# Changes to a minibinder against a Stenotrophomonas DinB family protein

The target was a DinB family protein from Stenotrophomonas.

Target sequence: MNDLVELMRHKRWIDGSYLELATSATLEGKPELQRELLYWLNHIHIVDQIFYCHLIGKAHGFSSTVSDEVPEANDLRECMLDLDESLIALSEQLNSHAAAASISFRFTDGADGRMTRSQMLLHLSTHGLYHLAVSGAHLTKKGIAIPPMLLTTML

Starting binder: MLDPERVEDGDEAEEFLARLSEAFGRRYPDPEFRERAERMFRQFSYSAHQHGVEAVRAMLAELVDLYRRGPPPEEVEERLRAIIRRLNRI

Here is the predicted structure of the unmutated complex.
Amino acid sequence: MNDLVELMRHKRWIDGSYLELATSATLEGKPELQRELLYWLNHIHIVDQIFYCHLIGKAHGFSSTVSDEVPEANDLRECMLDLDESLIALSEQLNSHAAAASISFRFTDGADGRMTRSQMLLHLSTHGLYHLAVSGAHLTKKGIAIPPMLLTTML
Amino acid sequence: MLDPERVEDGDEAEEFLARLSEAFGRRYPDPEFRERAERMFRQFSYSAHQHGVEAVRAMLAELVDLYRRGPPPEEVEERLRAIIRRLNRI
Repeated sequence: MNDLVELMRHKRWIDGSYLELATSATLEGKPELQRELLYWLNHIHIVDQIFYCHLIGKAHGFSSTVSDEVPEANDLRECMLDLDESLIALSEQLNSHAAAASISFRFTDGADGRMTRSQMLLHLSTHGLYHLAVSGAHLTKKGIAIPPMLLTTML
Repeated sequence: MLDPERVEDGDEAEEFLARLSEAFGRRYPDPEFRERAERMFRQFSYSAHQHGVEAVRAMLAELVDLYRRGPPPEEVEERLRAIIRRLNRI
């Protein structure tokens, strides 16, 4: 449980760092790279919303985890960081019994899924890290400085 | 004329996708369809930068097959969206 809180705080930190990069003067000057980064940040945010709904027992309306309609960067920043705060709060309140309880759900492509709440939070941490790490590597190849991402740097 | 099996990185995939997008635009010239398809091909390019080469080649092979079969535009659009959703399920 304490580890899940640390992972959600790490998620907020790397999301915030890449949202800051996405709104930076550097990327304002490179609109193709900015759009691509915002596309993946939005994908992370859609998946966050889907799993947050599963975690709290509510339905969602997503039929896909991606959209070609990339939101305005500041709107995405506000919504994404707000949800990150909700995920931290949820992880802080989650007792061990609730964390270990399995939830059945359906992926957006119609496949059945079953995960514990702990596994859902672990997924959101690793999923976001995966996409931002690969996006960061791509940006580095284009000569753009990227923010740190390692847990030891945050702590 | 690029063969999907010869694509070795995201830059080559991006060029391959640009050629496919042009070919689809010529075969399906409706301006609204072309605009939506171009947005989807942009997403395939983003996916090519995120996924490993085997997944990228599989995606390109599906797109080439779809182009070769040449179904009606409504089916093309459905199939393009299905490929995007499957690539980004996670």

All structures and effects on binding described here were computed, and none has been tested by experiment.

## F16V/R39K

With F16V/R39K, computed binding went up relative to the starting design. Binder position 16, in helix 1, had no steady contact with the target before or after. In helix 2, R39 had formed a salt bridge with target D68, whereas the lysine lay against both D68 and E69 and paired with E69. Target D68 in turn gained a hydrogen bond from binder Q43 and a salt bridge from binder R81. This rearrangement may explain the gain, although neither change was tested alone. The candidate became the parent, the design on which further changes were made.

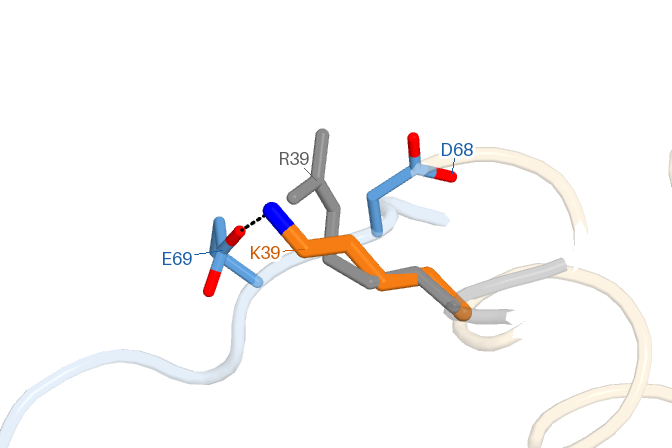
Binder change R39K beside target D68 and E69, with the old side chain in gray, the new one in orange and target residues in blue. The close-ups each come from a single predicted structure, whose polar contacts are dashed; the text counts only contacts that most of the models share.

## R42M/I90V

The R42M/I90V candidate ranked about level with the parent. Methionine in helix 2 replaced a positive charge close to target R35 with a neutral side chain resting against it. At the binder's C-terminus, I90 had touched target F107 and H123, while valine met V47, T65 and H127. Relieving the like-charge pairing brought no net benefit in this combination, and neither change was kept.

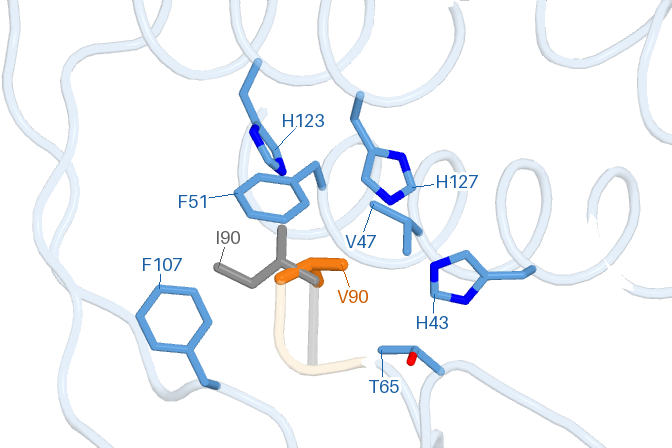
Binder change I90V among target V47, T65, F107, H123 and H127.

## Q43F/R85Q

Q43F/R85Q gave a poorer predicted binder than the parent. Q43, in binder helix 2, had hydrogen-bonded to target Y39 and D68. Phenylalanine covered more surface, reaching target V66 and V70, but could not make those bonds. In helix 4, binder position 85 stayed against target S64. The lost polar contacts were a plausible cause, though the removal of the arginine's charge may also have mattered.

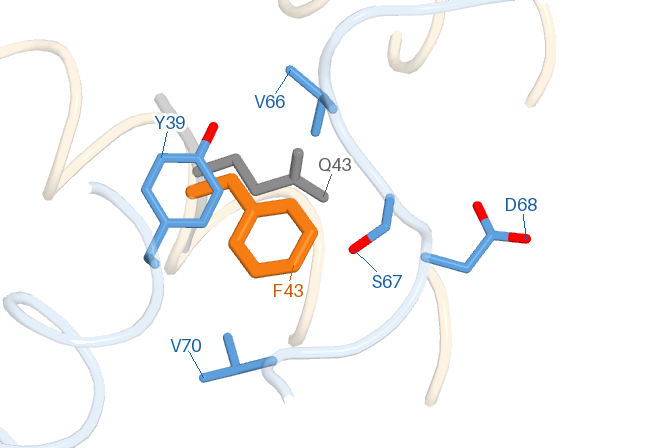
Binder change Q43F with target Y39, V66, D68 and V70.

## R81S/N88K

The modelled interaction got much weaker with R81S/N88K. Serine in binder helix 4 gave up the salt bridge from R81 to target D68. In the binder's terminal loop, lysine preserved the backbone hydrogen bond to target T65 and the contact with V66, but no longer lay against W40 as N88 had. Binder Q43 also lost its hydrogen bond to target D68, so the damage could have come from either site.

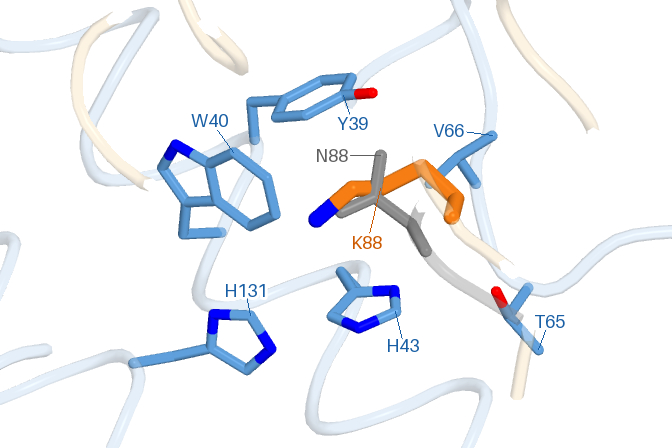
Binder change N88K near target W40, H43, T65 and V66.

## Q43L/Q50H

Q43L/Q50H scored below the parent. Leucine still touched target Y39 but could not hydrogen-bond to it or to D68. Further along binder helix 2, Q50 had bonded to target S135 and to both the side chain and backbone of H131. Histidine bonded to target W40 and the H131 side chain, losing the links to S135 and the H131 backbone. A flexible amide may suit these polar partners better at both positions.

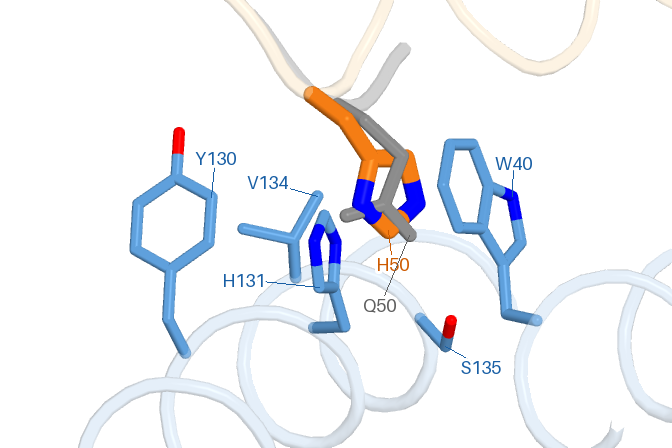
Binder change Q50H surrounded by target W40, Y130, H131, V134 and S135.

## R42A/R81Y

Computed binding went down with R42A/R81Y. Alanine removed the binder's positive charge near target R35 and made no steady contact of its own. Tyrosine at binder position 81 only grazed target S64 and D68, where arginine had formed a salt bridge with D68. As with R81S, removing that bridge coincided with a decline, suggesting that it was useful in this parent.

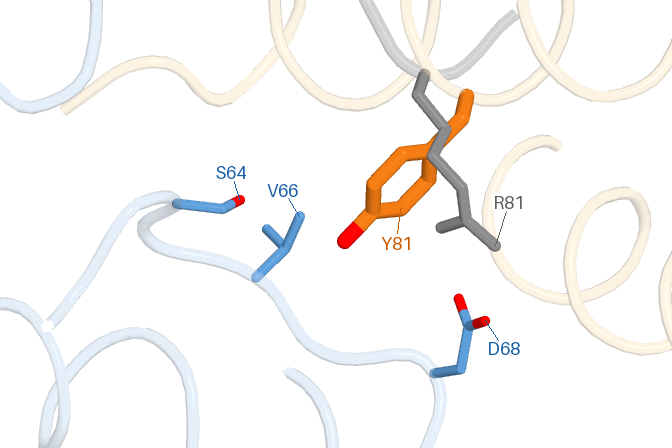
Binder change R81Y alongside target S64, V66 and D68.

## K39M/I84F

The candidate carrying K39M/I84F ranked far worse than the parent. Methionine remained against target D68 but had no charge with which to pair with E69. In binder helix 4, I84 had only brushed target Y39 and V66, and phenylalanine settled against V66. More distant contacts also went, including a salt bridge between binder D11 and target K141. The lost charge or the added bulk may have altered how the binder sat.

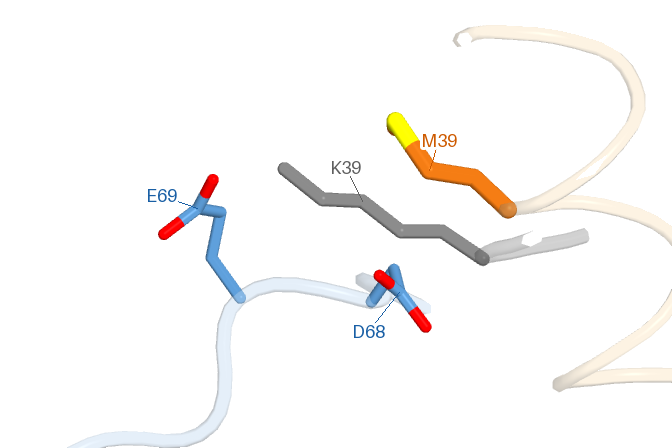
Binder change K39M next to target D68 and E69.

## H49R/Q50N

H49R/Q50N weakened the modelled interaction. Arginine in binder helix 2 kept the histidine's contact with target H138 and added a salt bridge to E36. Asparagine, a methylene shorter than Q50, retained hydrogen bonds to the side chains of target H131 and S135 but lost the one to the H131 backbone. The bridge from binder D11 to target K141 also disappeared. These losses may have outweighed the new charge pair, and the parent was retained.

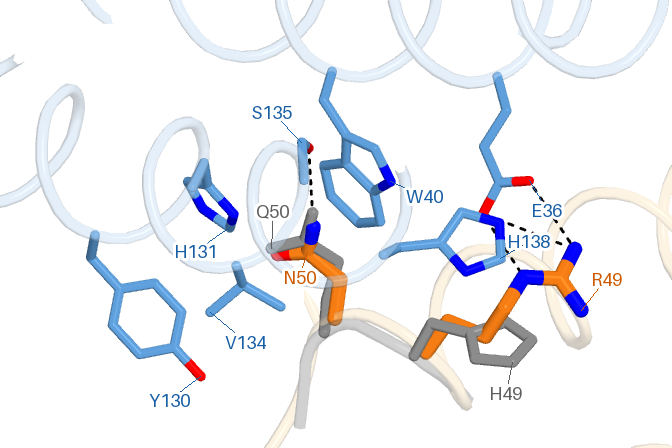
Binder changes Q50N and H49R with target E36, W40, H131, S135 and H138.

## Y46E/R89K

Y46E/R89K scored far below the parent. Binder Y46, in helix 2, had rested against target R35, E36, Y39 and W40, while R89, in the terminal loop, had touched target F107 and formed a salt bridge with D109. The candidate could not be placed reliably on the target, so its new contacts were unknown. Exchanging a broad aromatic ring for a carboxylate beside target E36 was one plausible source of trouble.

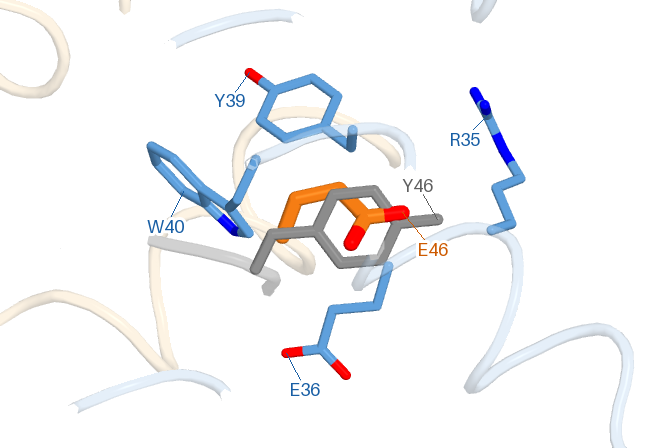
The site of binder change Y46E, with target R35, E36, Y39 and W40.

## H49R/I90G

H49R/I90G produced a better predicted binder. R49 again paired with target E36 while staying against H138. Glycine gave up the side-chain contacts of I90 with target F107 and H123, and the backbone hydrogen bond at this position moved from target H127 to H123. The added salt bridge, a more adaptable chain end or both may have helped. The result also suggested that Q50N had been the liability in the earlier pairing with H49R. This candidate became the parent, carrying F16V/R39K forward as well.

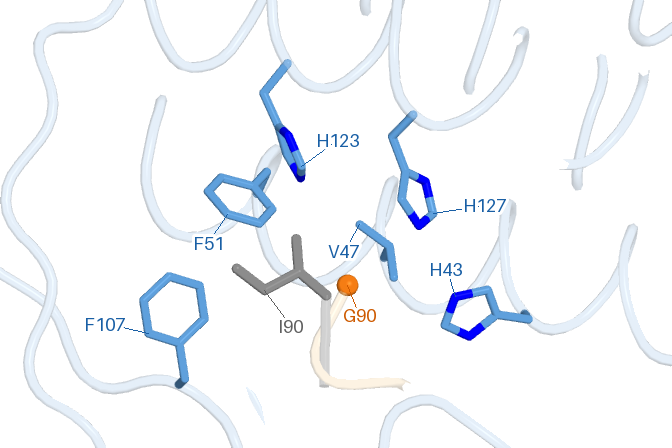
Binder change I90G near target V47, F107, H123 and H127.

## D65R/R85E

Computed binding was essentially unchanged from the new parent with D65R/R85E. Binder position 65, in helix 3, had no lasting target contact with either charge. Glutamate at binder position 85 stayed against target S64, as arginine had, and added a hydrogen bond to it. Both sites appeared to tolerate charge reversal, unless their effects cancelled, and neither change was carried forward.

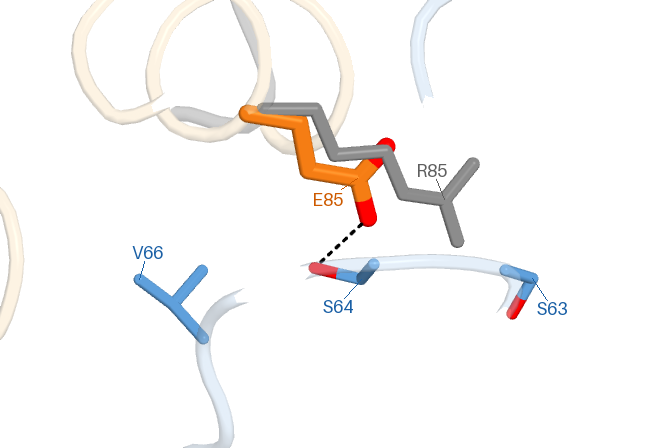
Binder change R85E beside target S63, S64 and V66.

## R49F/N88D

R49F/N88D ranked worse than the parent. Phenylalanine maintained contact with target H138 but forfeited the salt bridge to E36. Aspartate at binder position 88 kept the contact with target W40 and the backbone bond to T65, while losing touch with V66. The decline was consistent with a useful charge pair at binder position 49, although placing a carboxylate against the target's tryptophan could also have been costly.

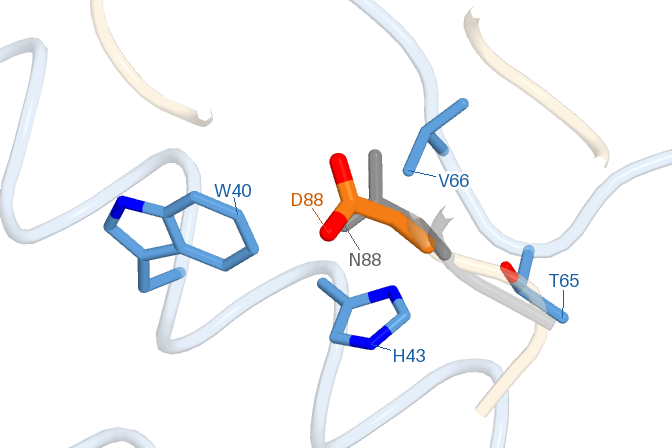
Binder change N88D with target W40, H43, T65 and V66.

## Y46R/R89Q

With Y46R/R89Q, computed binding fell sharply. Binder R46 still touched target Y39 and W40 and reached D68 for a salt bridge, but it also brought a positive charge close to R35. Binder Q89 lost the arginine's bridge to target D109 and lay against V47 and F107. Binder R85 paired with D109 instead, yet the new charge pairs apparently did not make up for the original arrangement.

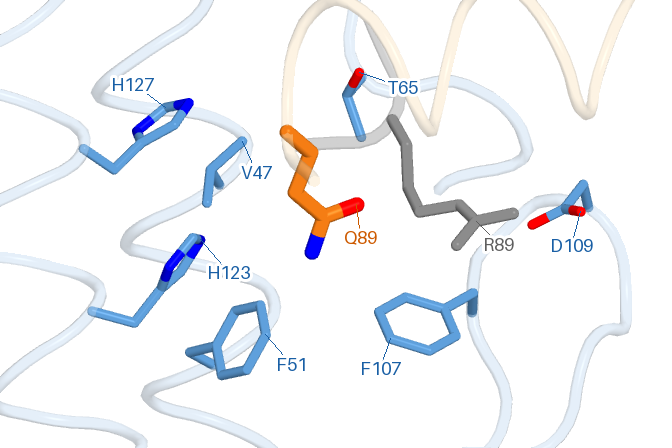
Binder change R89Q among target V47, F107, D109 and H123.

## Y46Q/Q50T

Y46Q/Q50T was a much poorer predicted binder than the parent. Glutamine at binder position 46 stayed against target Y39 and W40 and hydrogen-bonded to W40, but lost the tyrosine's contact with E36. Threonine at binder position 50 kept the backbone bond to target Y130 without reproducing the hydrogen bonds to H131 and S135. Helix 2 thus lost both an aromatic face and polar reach, and either could have contributed.

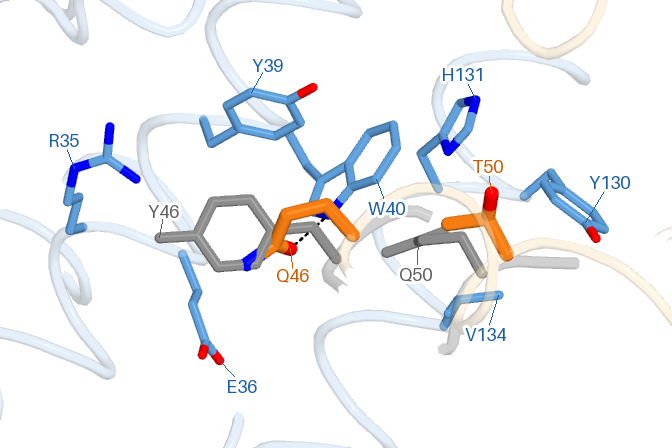
Binder changes Q50T and Y46Q facing target E36, Y39, W40, Y130 and H131.

## Y46D/R89D

The modelled interaction became far weaker with Y46D/R89D. Of the tyrosine's partners, binder D46 retained only target Y39, and it sat near the like-charged D68. Binder D89 left target F107 and D109 for T65, as might be expected when an acid replaces the positive half of a salt bridge. The binder as a whole also shifted on the target, making the two effects hard to separate.

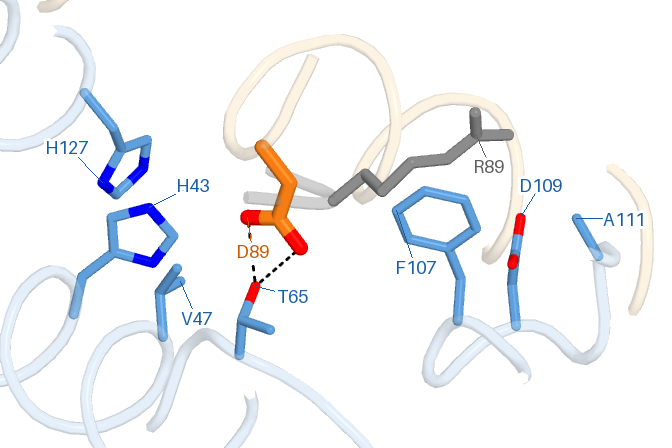
Binder change R89D near target T65, F107 and D109.

## R85H/N88Y

R85H/N88Y ranked far below the parent. Histidine kept the arginine's contact with target S64 and added a hydrogen bond. Tyrosine preserved the contacts of binder N88 with target W40, T65 and V66 and extended to H43 and H131. The contacts alone did not explain the drop. Since binder position 85 had seemed tolerant of glutamate, a poor fit of the large ring at position 88 was a tentative explanation.

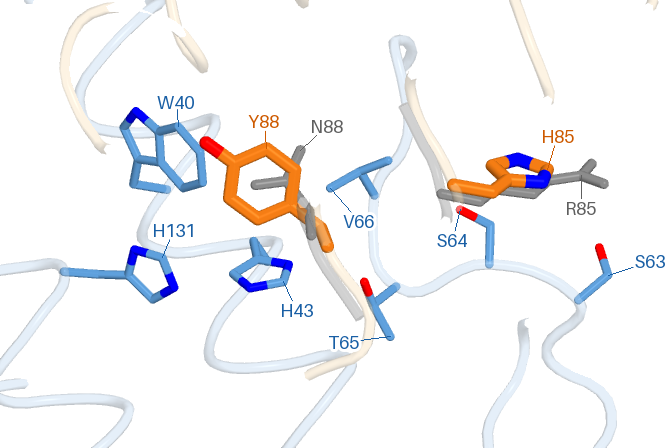
Binder changes N88Y and R85H with target W40, H43, S64, V66 and H131.

## Y46D/R49H

Y46D/R49H lowered computed binding. Binder D46 touched target Y39 and W40 and formed a salt bridge with R35, but lay close to the acidic E32 and E36. Histidine at binder position 49 lost the arginine's bridge to target E36 and only skimmed V134 and H138. Together, the changes made helix 2 more negative opposite an acidic stretch of the target, which probably offset the new pairing. The parent stayed in place.

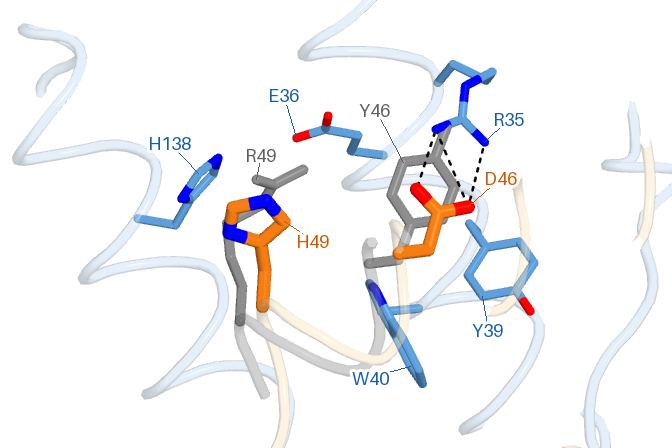
Binder changes Y46D and R49H beside target R35, E36, Y39, W40 and H138.

## The design with F16V/R39K/H49R/I90G

The best design overall carried F16V/R39K/H49R/I90G. It ranked far better than the start, and its interface was predicted with confidence.

Final binder: MLDPERVEDGDEAEEVLARLSEAFGRRYPDPEFRERAEKMFRQFSYSARQHGVEAVRAMLAELVDLYRRGPPPEEVEERLRAIIRRLNRG

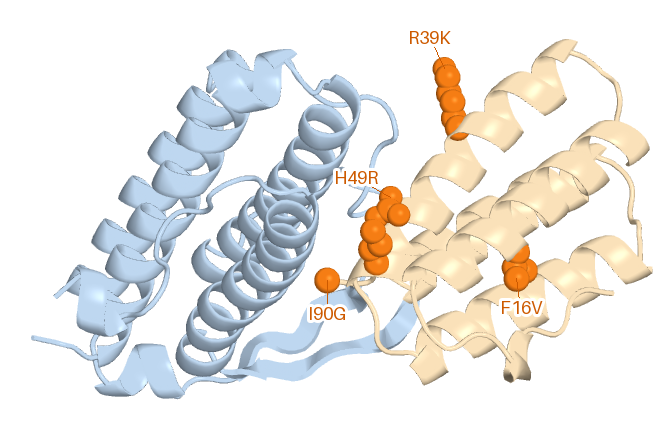
The whole final complex, with the target in pale blue, the binder in pale orange and side chains that differ from the start as orange spheres.

## What the predictions favored

Binder helix 2 and the C-terminal loop carried most of the interface. Because changes came in pairs, the preferences at single positions remain inferences. In helix 2, the predictions favored an aromatic Y46 against target E36, Y39 and W40, with glutamine at position 43 to hydrogen-bond to target Y39 and at position 50 to reach target H131 and S135. They also favored lysine at binder position 39, beside the target's acidic D68 and E69, and arginine at position 49, paired with target E36.

In the binder's loop, the preferred residues were a compact, neutral N88 against target W40 and V66, and R89 against target F107 and D109. Glycine sufficed at binder position 90, where the backbone made the contact, and positions 65 and 85 seemed permissive.

The predictions argued against charged or amide replacements for binder Y46, hydrophobic residues at 43, shorter side chains or histidine at 50, charge or bulk at 88, and any of the tested replacements for R81 or R89. Covering more of the target or adding a salt bridge did not reliably raise computed binding.